# Interface edits to a nanobody against a Devosia heme oxygenase

The target was a heme oxygenase from an unclassified Devosia, possibly represented here by a single domain.

Target sequence: MTDLNLRSALRARTTQSHEELDRAVGHFADLATYGKFTRDTYLFRRAVEASFVTAPAGWEIDPIAALTAQDLADLELDVPSSTDVAPAITTPAQRLGVAYVLEGSSLGARMLVREALKLGLREDFGARHLARQAGDHERWRRFMAELDATSASHDEVIAAAEATFRFALSIYAKAAHERA

Starting nanobody (VHH), numbered sequentially along the chain: QVQLQESGGGLVQAGGSLRLSCAASGRLDSFVIVGWFRQAPGKEREFVATIFRRYGSTYYTDSVKGRFTISRDNAKNTVYLQMNSLKPDDTAVYYCAAVSSMLIRLIDPEDYQYWGQGTQVTVSS

All structures and binding effects described here were computed, and none was measured.

## Round 1: Y55A

The complex formed by the target and the binder bearing Y55A was predicted to be looser than with the incumbent, at this point the starting design. In the binder's CDR2, Tyr55 had made a backbone hydrogen bond to Glu76, a loop residue of the target, and had also rested against it. Alanine kept the bond but lost the packing, which suggested that a side chain long enough to lie along Glu76 was useful here. The edit was dropped.

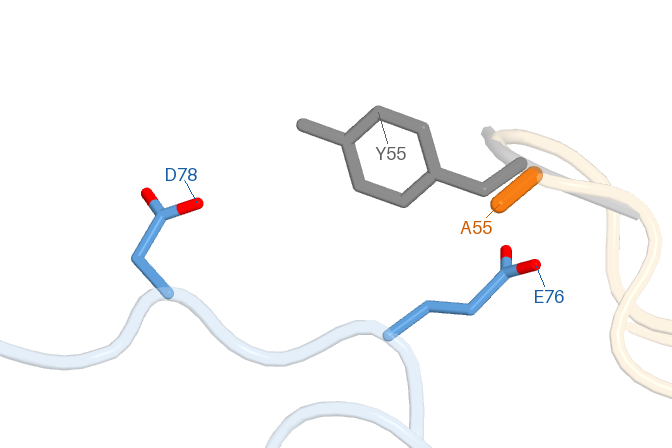
Y55A beside target Glu76 and Asp78, with the old side chain in gray, the new one in orange and the target's residues in blue. In every panel, a dashed line is a polar contact in that particular model; only those that persist from model to model count as bonds in the text.

## Round 2: T58F

By the model's reckoning, the T58F variant was about as good a binder as the incumbent. Thr58 in CDR2 only grazed target Phe125, and the much larger phenylalanine did no more. This side chain appeared to contribute little to the interface, and threonine stayed.

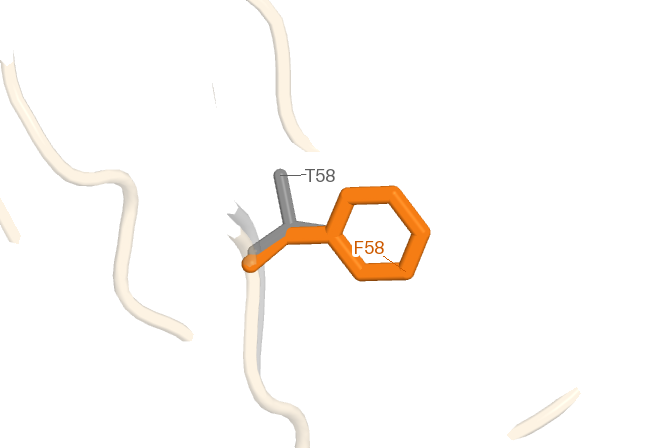
Close-up of T58F, with no target residue near enough to be drawn.

## Round 3: M102I

Relative to the incumbent, M102I seemed to disfavor complex formation in the model. Met102 in CDR3 lay against the target's helical residues Leu31 and Ala32 and formed backbone-to-backbone hydrogen bonds with both. Isoleucine preserved the packing and the bond to Ala32, but lost the bond to Leu31. Its branch at the β-carbon, right beside the main chain, may have disturbed that pairing. Methionine was retained.

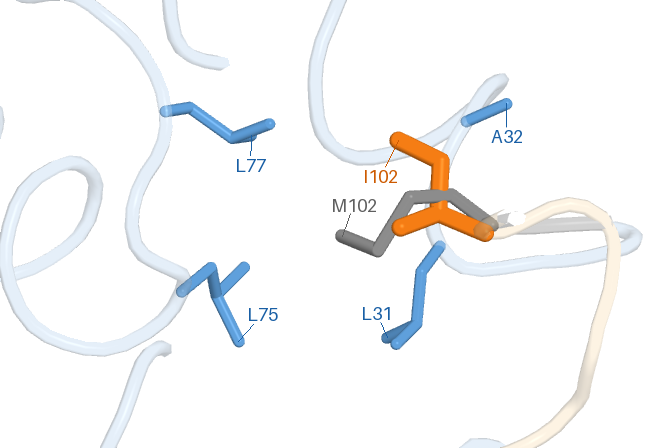
M102I with target Leu31, Ala32, Leu75 and Leu77.

## Round 4: I104H

For I104H, predicted binding to the target was much lower. Ile104 continued the CDR3 pairing through a backbone-to-backbone hydrogen bond with target Leu31. The histidine variant could not be placed reliably on the target, so its contacts were unknown. A polar ring may have been a poor fit beside the hydrophobic Leu31, and the edit was discarded.

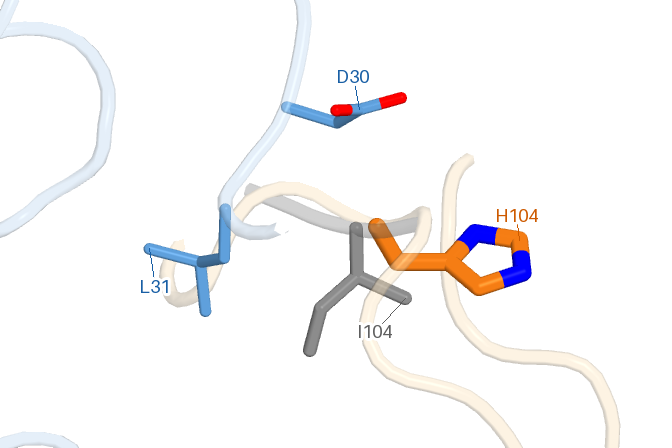
I104H with target Asp30 and Leu31.

## Round 5: R53Y

With R53Y, the modelled complex was likely looser than with the incumbent. The backbone of Arg53 in CDR2 had hydrogen-bonded to target Glu76, which tyrosine merely brushed. Binder Ser57 also lost its bond to the backbone of target Asp74, while binder Leu103 gained contact with target Ala32.

The changes suggested a shift in how CDR2 was seated. Removing a positive charge near an acidic stretch of the target may also have mattered, although Arg53 had formed no salt bridge. Arginine was kept.

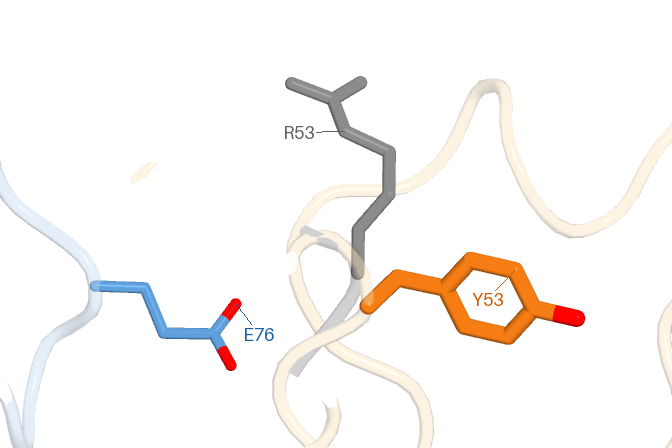
R53Y with target Glu76.

## Round 6: S57G

The model rated the S57G variant a weaker binder than the incumbent. Ser57 in CDR2 had hydrogen-bonded to the backbone of target Asp74 and engaged target Glu76 through packing and through both side-chain and backbone hydrogen bonds. Glycine retained only the backbone bond to Glu76, and the salt bridge between binder framework Lys65 and target Asp124 also disappeared. The loss of the hydroxyl-bearing side chain, perhaps with added loop flexibility, was a plausible cause. The edit was not adopted.

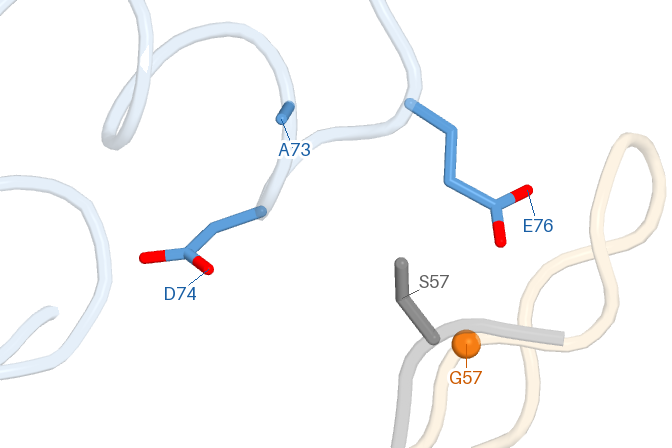
S57G with target Ala73, Asp74 and Glu76.

## Round 7: I104V

Compared with the incumbent, I104V seemed to leave predicted complex formation unaffected. Valine preserved the backbone pairing of CDR3 with target Leu31 and added packing against that residue, as did binder Phe52. The extra contacts brought no evident gain. Together with the histidine result, this suggested that position 104 suited a compact aliphatic side chain. Isoleucine remained.

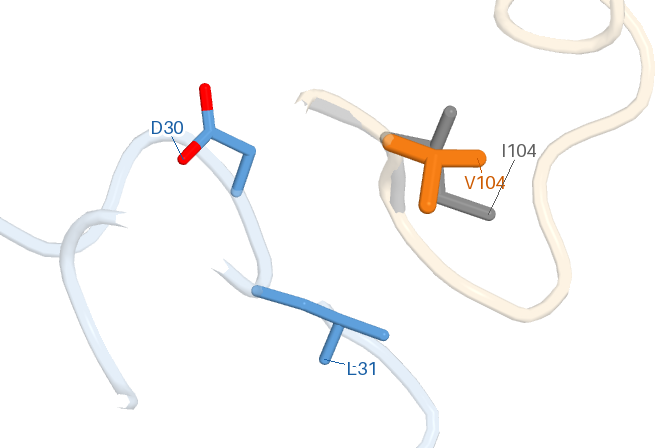
I104V with target Asp30 and Leu31.

## Round 8: F52L

For F52L, computed binding fell sharply. The ring of Phe52 in CDR2 had sat against target Leu75, Glu76 and Phe125, spanning two separate stretches of the target chain. The leucine variant yielded no dependable binding geometry. Hydrophobicity alone was apparently insufficient, perhaps because leucine lacked the broad, flat face of phenylalanine. The edit was rejected.

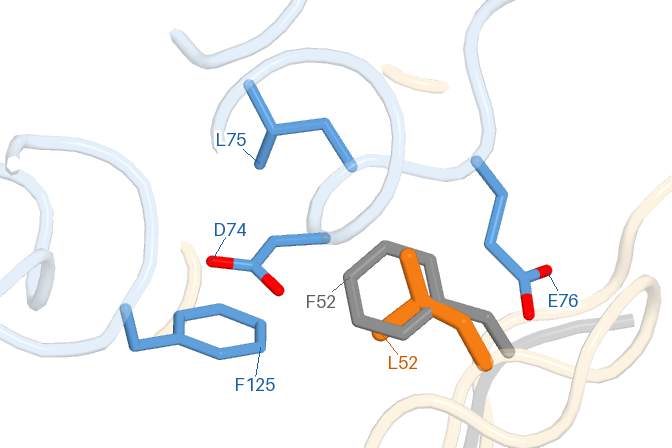
F52L with target Asp74, Leu75, Glu76 and Phe125.

## Round 9: L103F

The complex with the binder bearing L103F was expected to be no different in strength from that with the incumbent. Leu103 in CDR3 made only glancing contact with target Asp30 and Ala32, whereas phenylalanine settled against both. More nonpolar surface appeared to offer little next to the charged Asp30, and the edit was not carried forward.

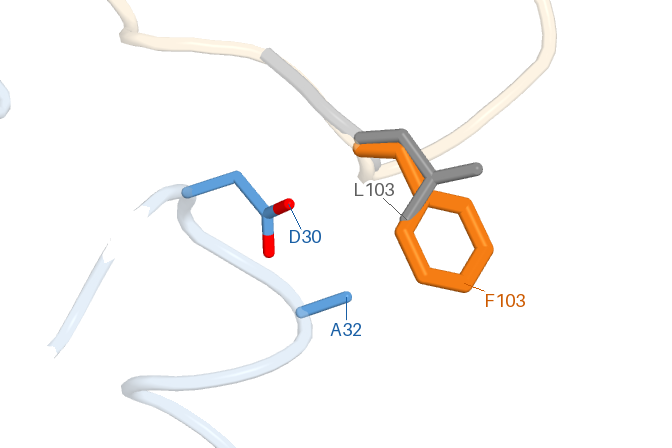
L103F with target Asp30 and Ala32.

## Round 10: L103E

By the model's reckoning, the L103E variant was a stronger binder than the incumbent. Where leucine had skimmed target Asp30 and Ala32, glutamate lay against Asp30 alone. The contacts did not explain the gain, since no hydrogen bond or salt bridge appeared, and glutamate and aspartate normally carry the same charge. Possibly this CDR3 position was exposed enough to prefer a well-solvated side chain to leucine or phenylalanine. The variant became the incumbent.

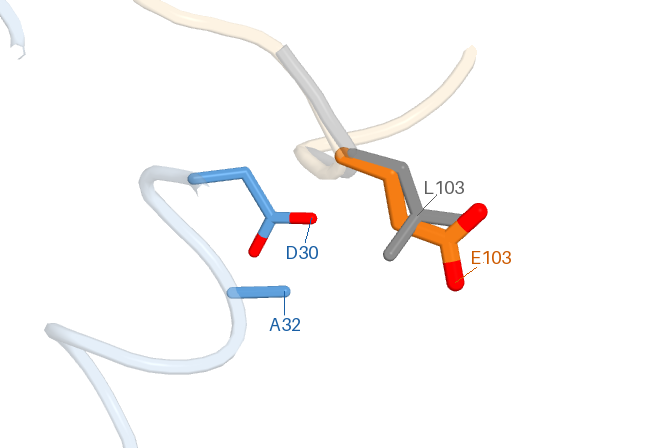
L103E with target Asp30 and Ala32.

## Round 11: S57T

Relative to the incumbent carrying Glu103, S57T seemed to favor complex formation in the prediction. Threonine kept serine's side-chain and backbone hydrogen bonds to target Glu76. It gave up the bond to the backbone of target Asp74, but its packing extended from Glu76 to Asp74 and Phe125. Nearby in CDR2, Arg53 lost its backbone bond to Glu76, while Arg54 gained a bond to the backbone of that target residue.

The added methyl group probably filled space while the hydroxyl stayed engaged, a reading consistent with glycine, which offered neither. S57T joined L103E in the incumbent.

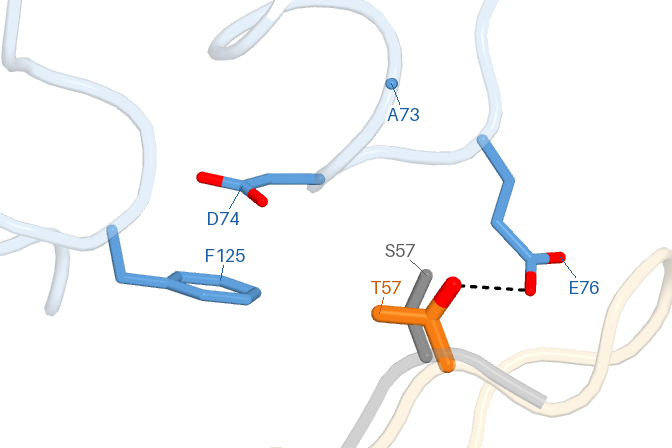
S57T with target Ala73, Asp74, Glu76 and Phe125.

## Round 12: M102L

For M102L, predicted binding held steady. Leucine reproduced methionine's packing and backbone pairing with target Leu31 and Ala32, and additionally reached target Leu77. Unlike isoleucine, it has no branch at the β-carbon, which may explain why the bond to Leu31 survived. The new contact gave no clear advantage, so Met102 stayed in CDR3.

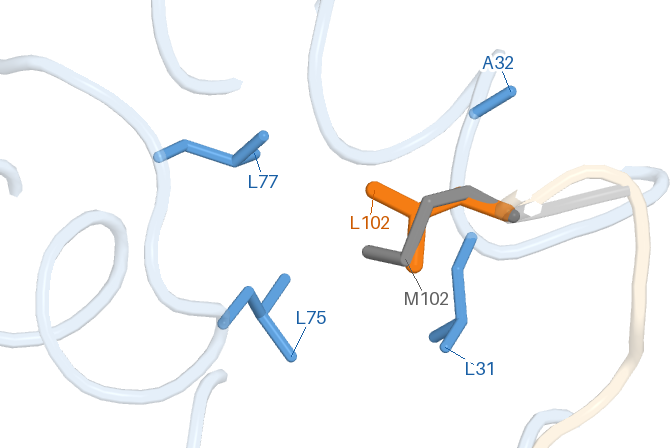
M102L with target Leu31, Ala32, Leu75 and Leu77.

## Round 13: I107T

The complex formed by the target and the binder bearing I107T was predicted to be tighter than with the incumbent. At this CDR3 position, isoleucine and threonine both rested against Gly120 in a target loop, so the contacts left the improvement unexplained. A glycine presents mostly polar backbone, and a smaller, more polar neighbor may have suited it better. I107T was carried forward with S57T and L103E.

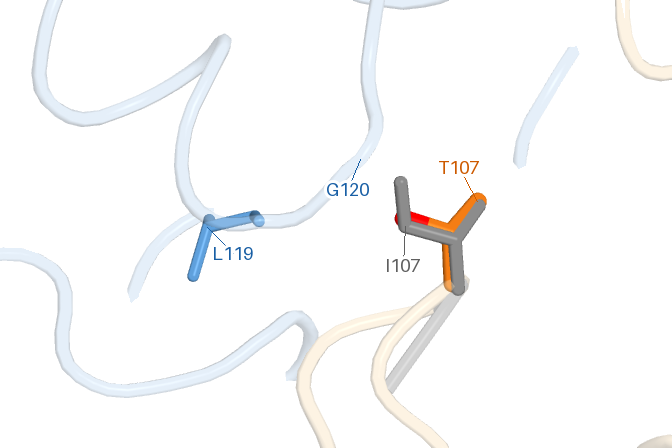
I107T with target Leu119 and Gly120.

## Round 14: Y55R

The model judged the Y55R variant as good a binder as the incumbent. Like tyrosine, arginine lay along target Glu76 and kept the backbone hydrogen bond to it, but its charge produced no salt bridge. Given the result with alanine, this CDR2 position appeared to need side-chain reach more than an aromatic ring. Tyrosine was left in place.

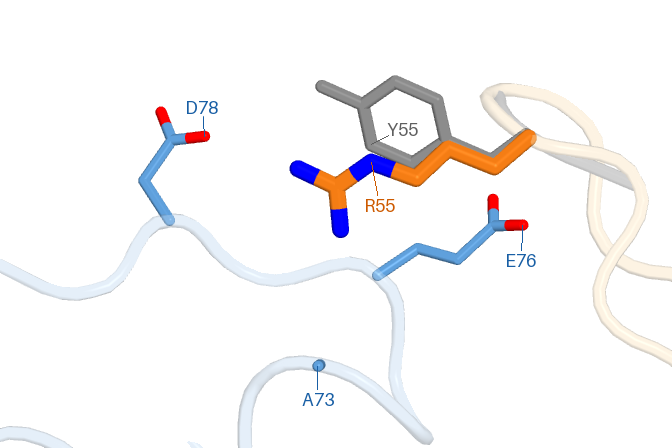
Y55R with target Ala73, Glu76 and Asp78.

## Round 15: M102L

Relative to the incumbent that now included Thr107, M102L again seemed to leave modelled complex formation unaffected. Leucine once more maintained the packing and backbone bonds with target Leu31 and Ala32 and added contact with target Leu77. The two side chains thus looked interchangeable in both backgrounds, and methionine was kept.

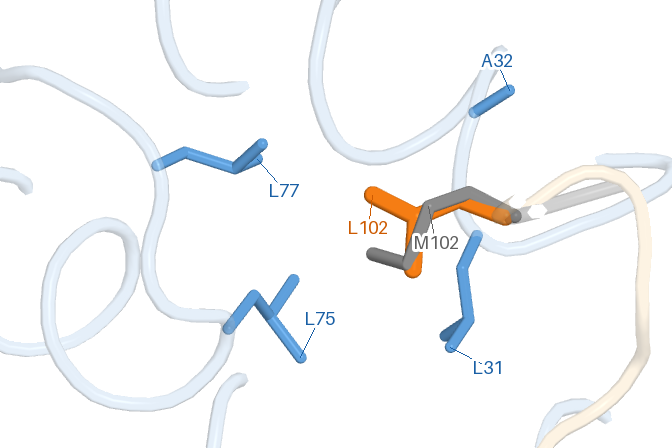
M102L with target Leu31, Ala32, Leu75 and Leu77.

## Round 16: F52H

For F52H, expected binding was far lower. In the incumbent, binder Phe52 lay against target Leu75 and Glu76, while the histidine variant had no trustworthy predicted placement. Histidine is flat and aromatic, but smaller and more polar than phenylalanine. As leucine had also fared badly, the site probably required size, flatness and hydrophobicity together. The edit was discarded.

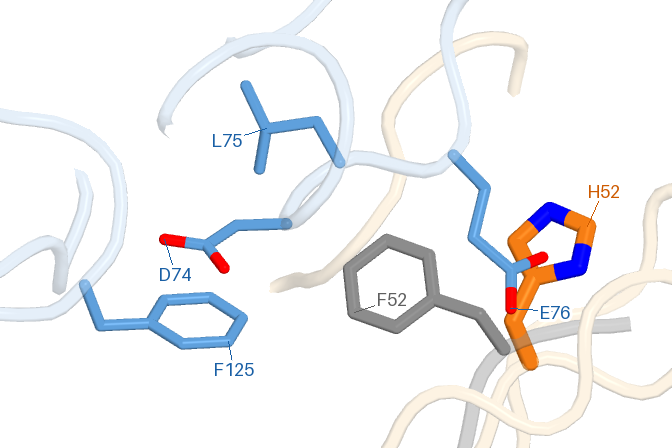
F52H laid onto the earlier design's pose, with target Asp74, Leu75, Glu76 and Phe125.

## Final design and the target's preferences

The best design combined S57T, L103E and I107T. It was predicted to bind far better than the starting nanobody, and its interface was modelled with confidence.

Final sequence: QVQLQESGGGLVQAGGSLRLSCAASGRLDSFVIVGWFRQAPGKEREFVATIFRRYGTTYYTDSVKGRFTISRDNAKNTVYLQMNSLKPDDTAVYYCAAVSSMEIRLTDPEDYQYWGQGTQVTVSS

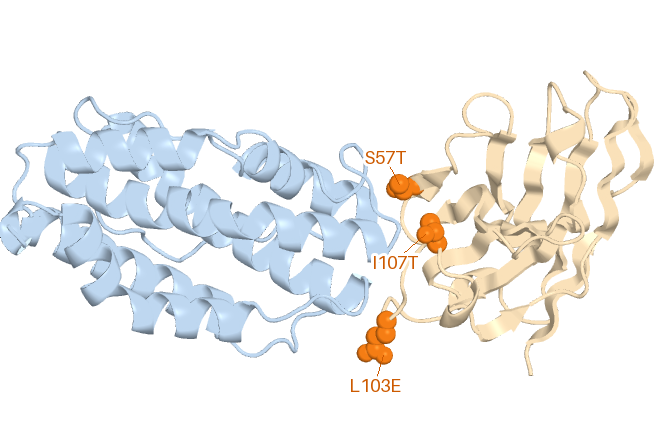
The whole final complex, with the target in pale blue, the binder in pale orange and the side chains that differ from the start as orange spheres.

The predictions favored a CDR2 wrapped around target Glu76, held by backbone hydrogen bonds from binder residues 54 to 57 and a salt bridge from binder Arg54 to target Asp78. Within this loop they favored phenylalanine at 52, arginine over tyrosine at 53, a long side chain such as tyrosine or arginine at 55, and threonine at 57. Binder Tyr59 contacted target Gly120, Arg122 and Phe125, and framework Asp62 formed a salt bridge with target Arg122, although neither binder position was varied.

In CDR3, the predictions favored intact backbone pairing of binder residues 102 and 104 with the target's Leu31–Ala32 segment, while the unedited binder Leu106 paired with target Leu119. Methionine or leucine suited position 102, isoleucine or valine suited 104, and the polar glutamate and threonine were preferred at 103 and 107.

They disfavored, most strongly, leucine or histidine at binder position 52 and histidine at 104, followed by isoleucine at 102, tyrosine at 53 and truncation at 55 or 57. Extra aromatic bulk at 58 or 103 brought no predicted benefit.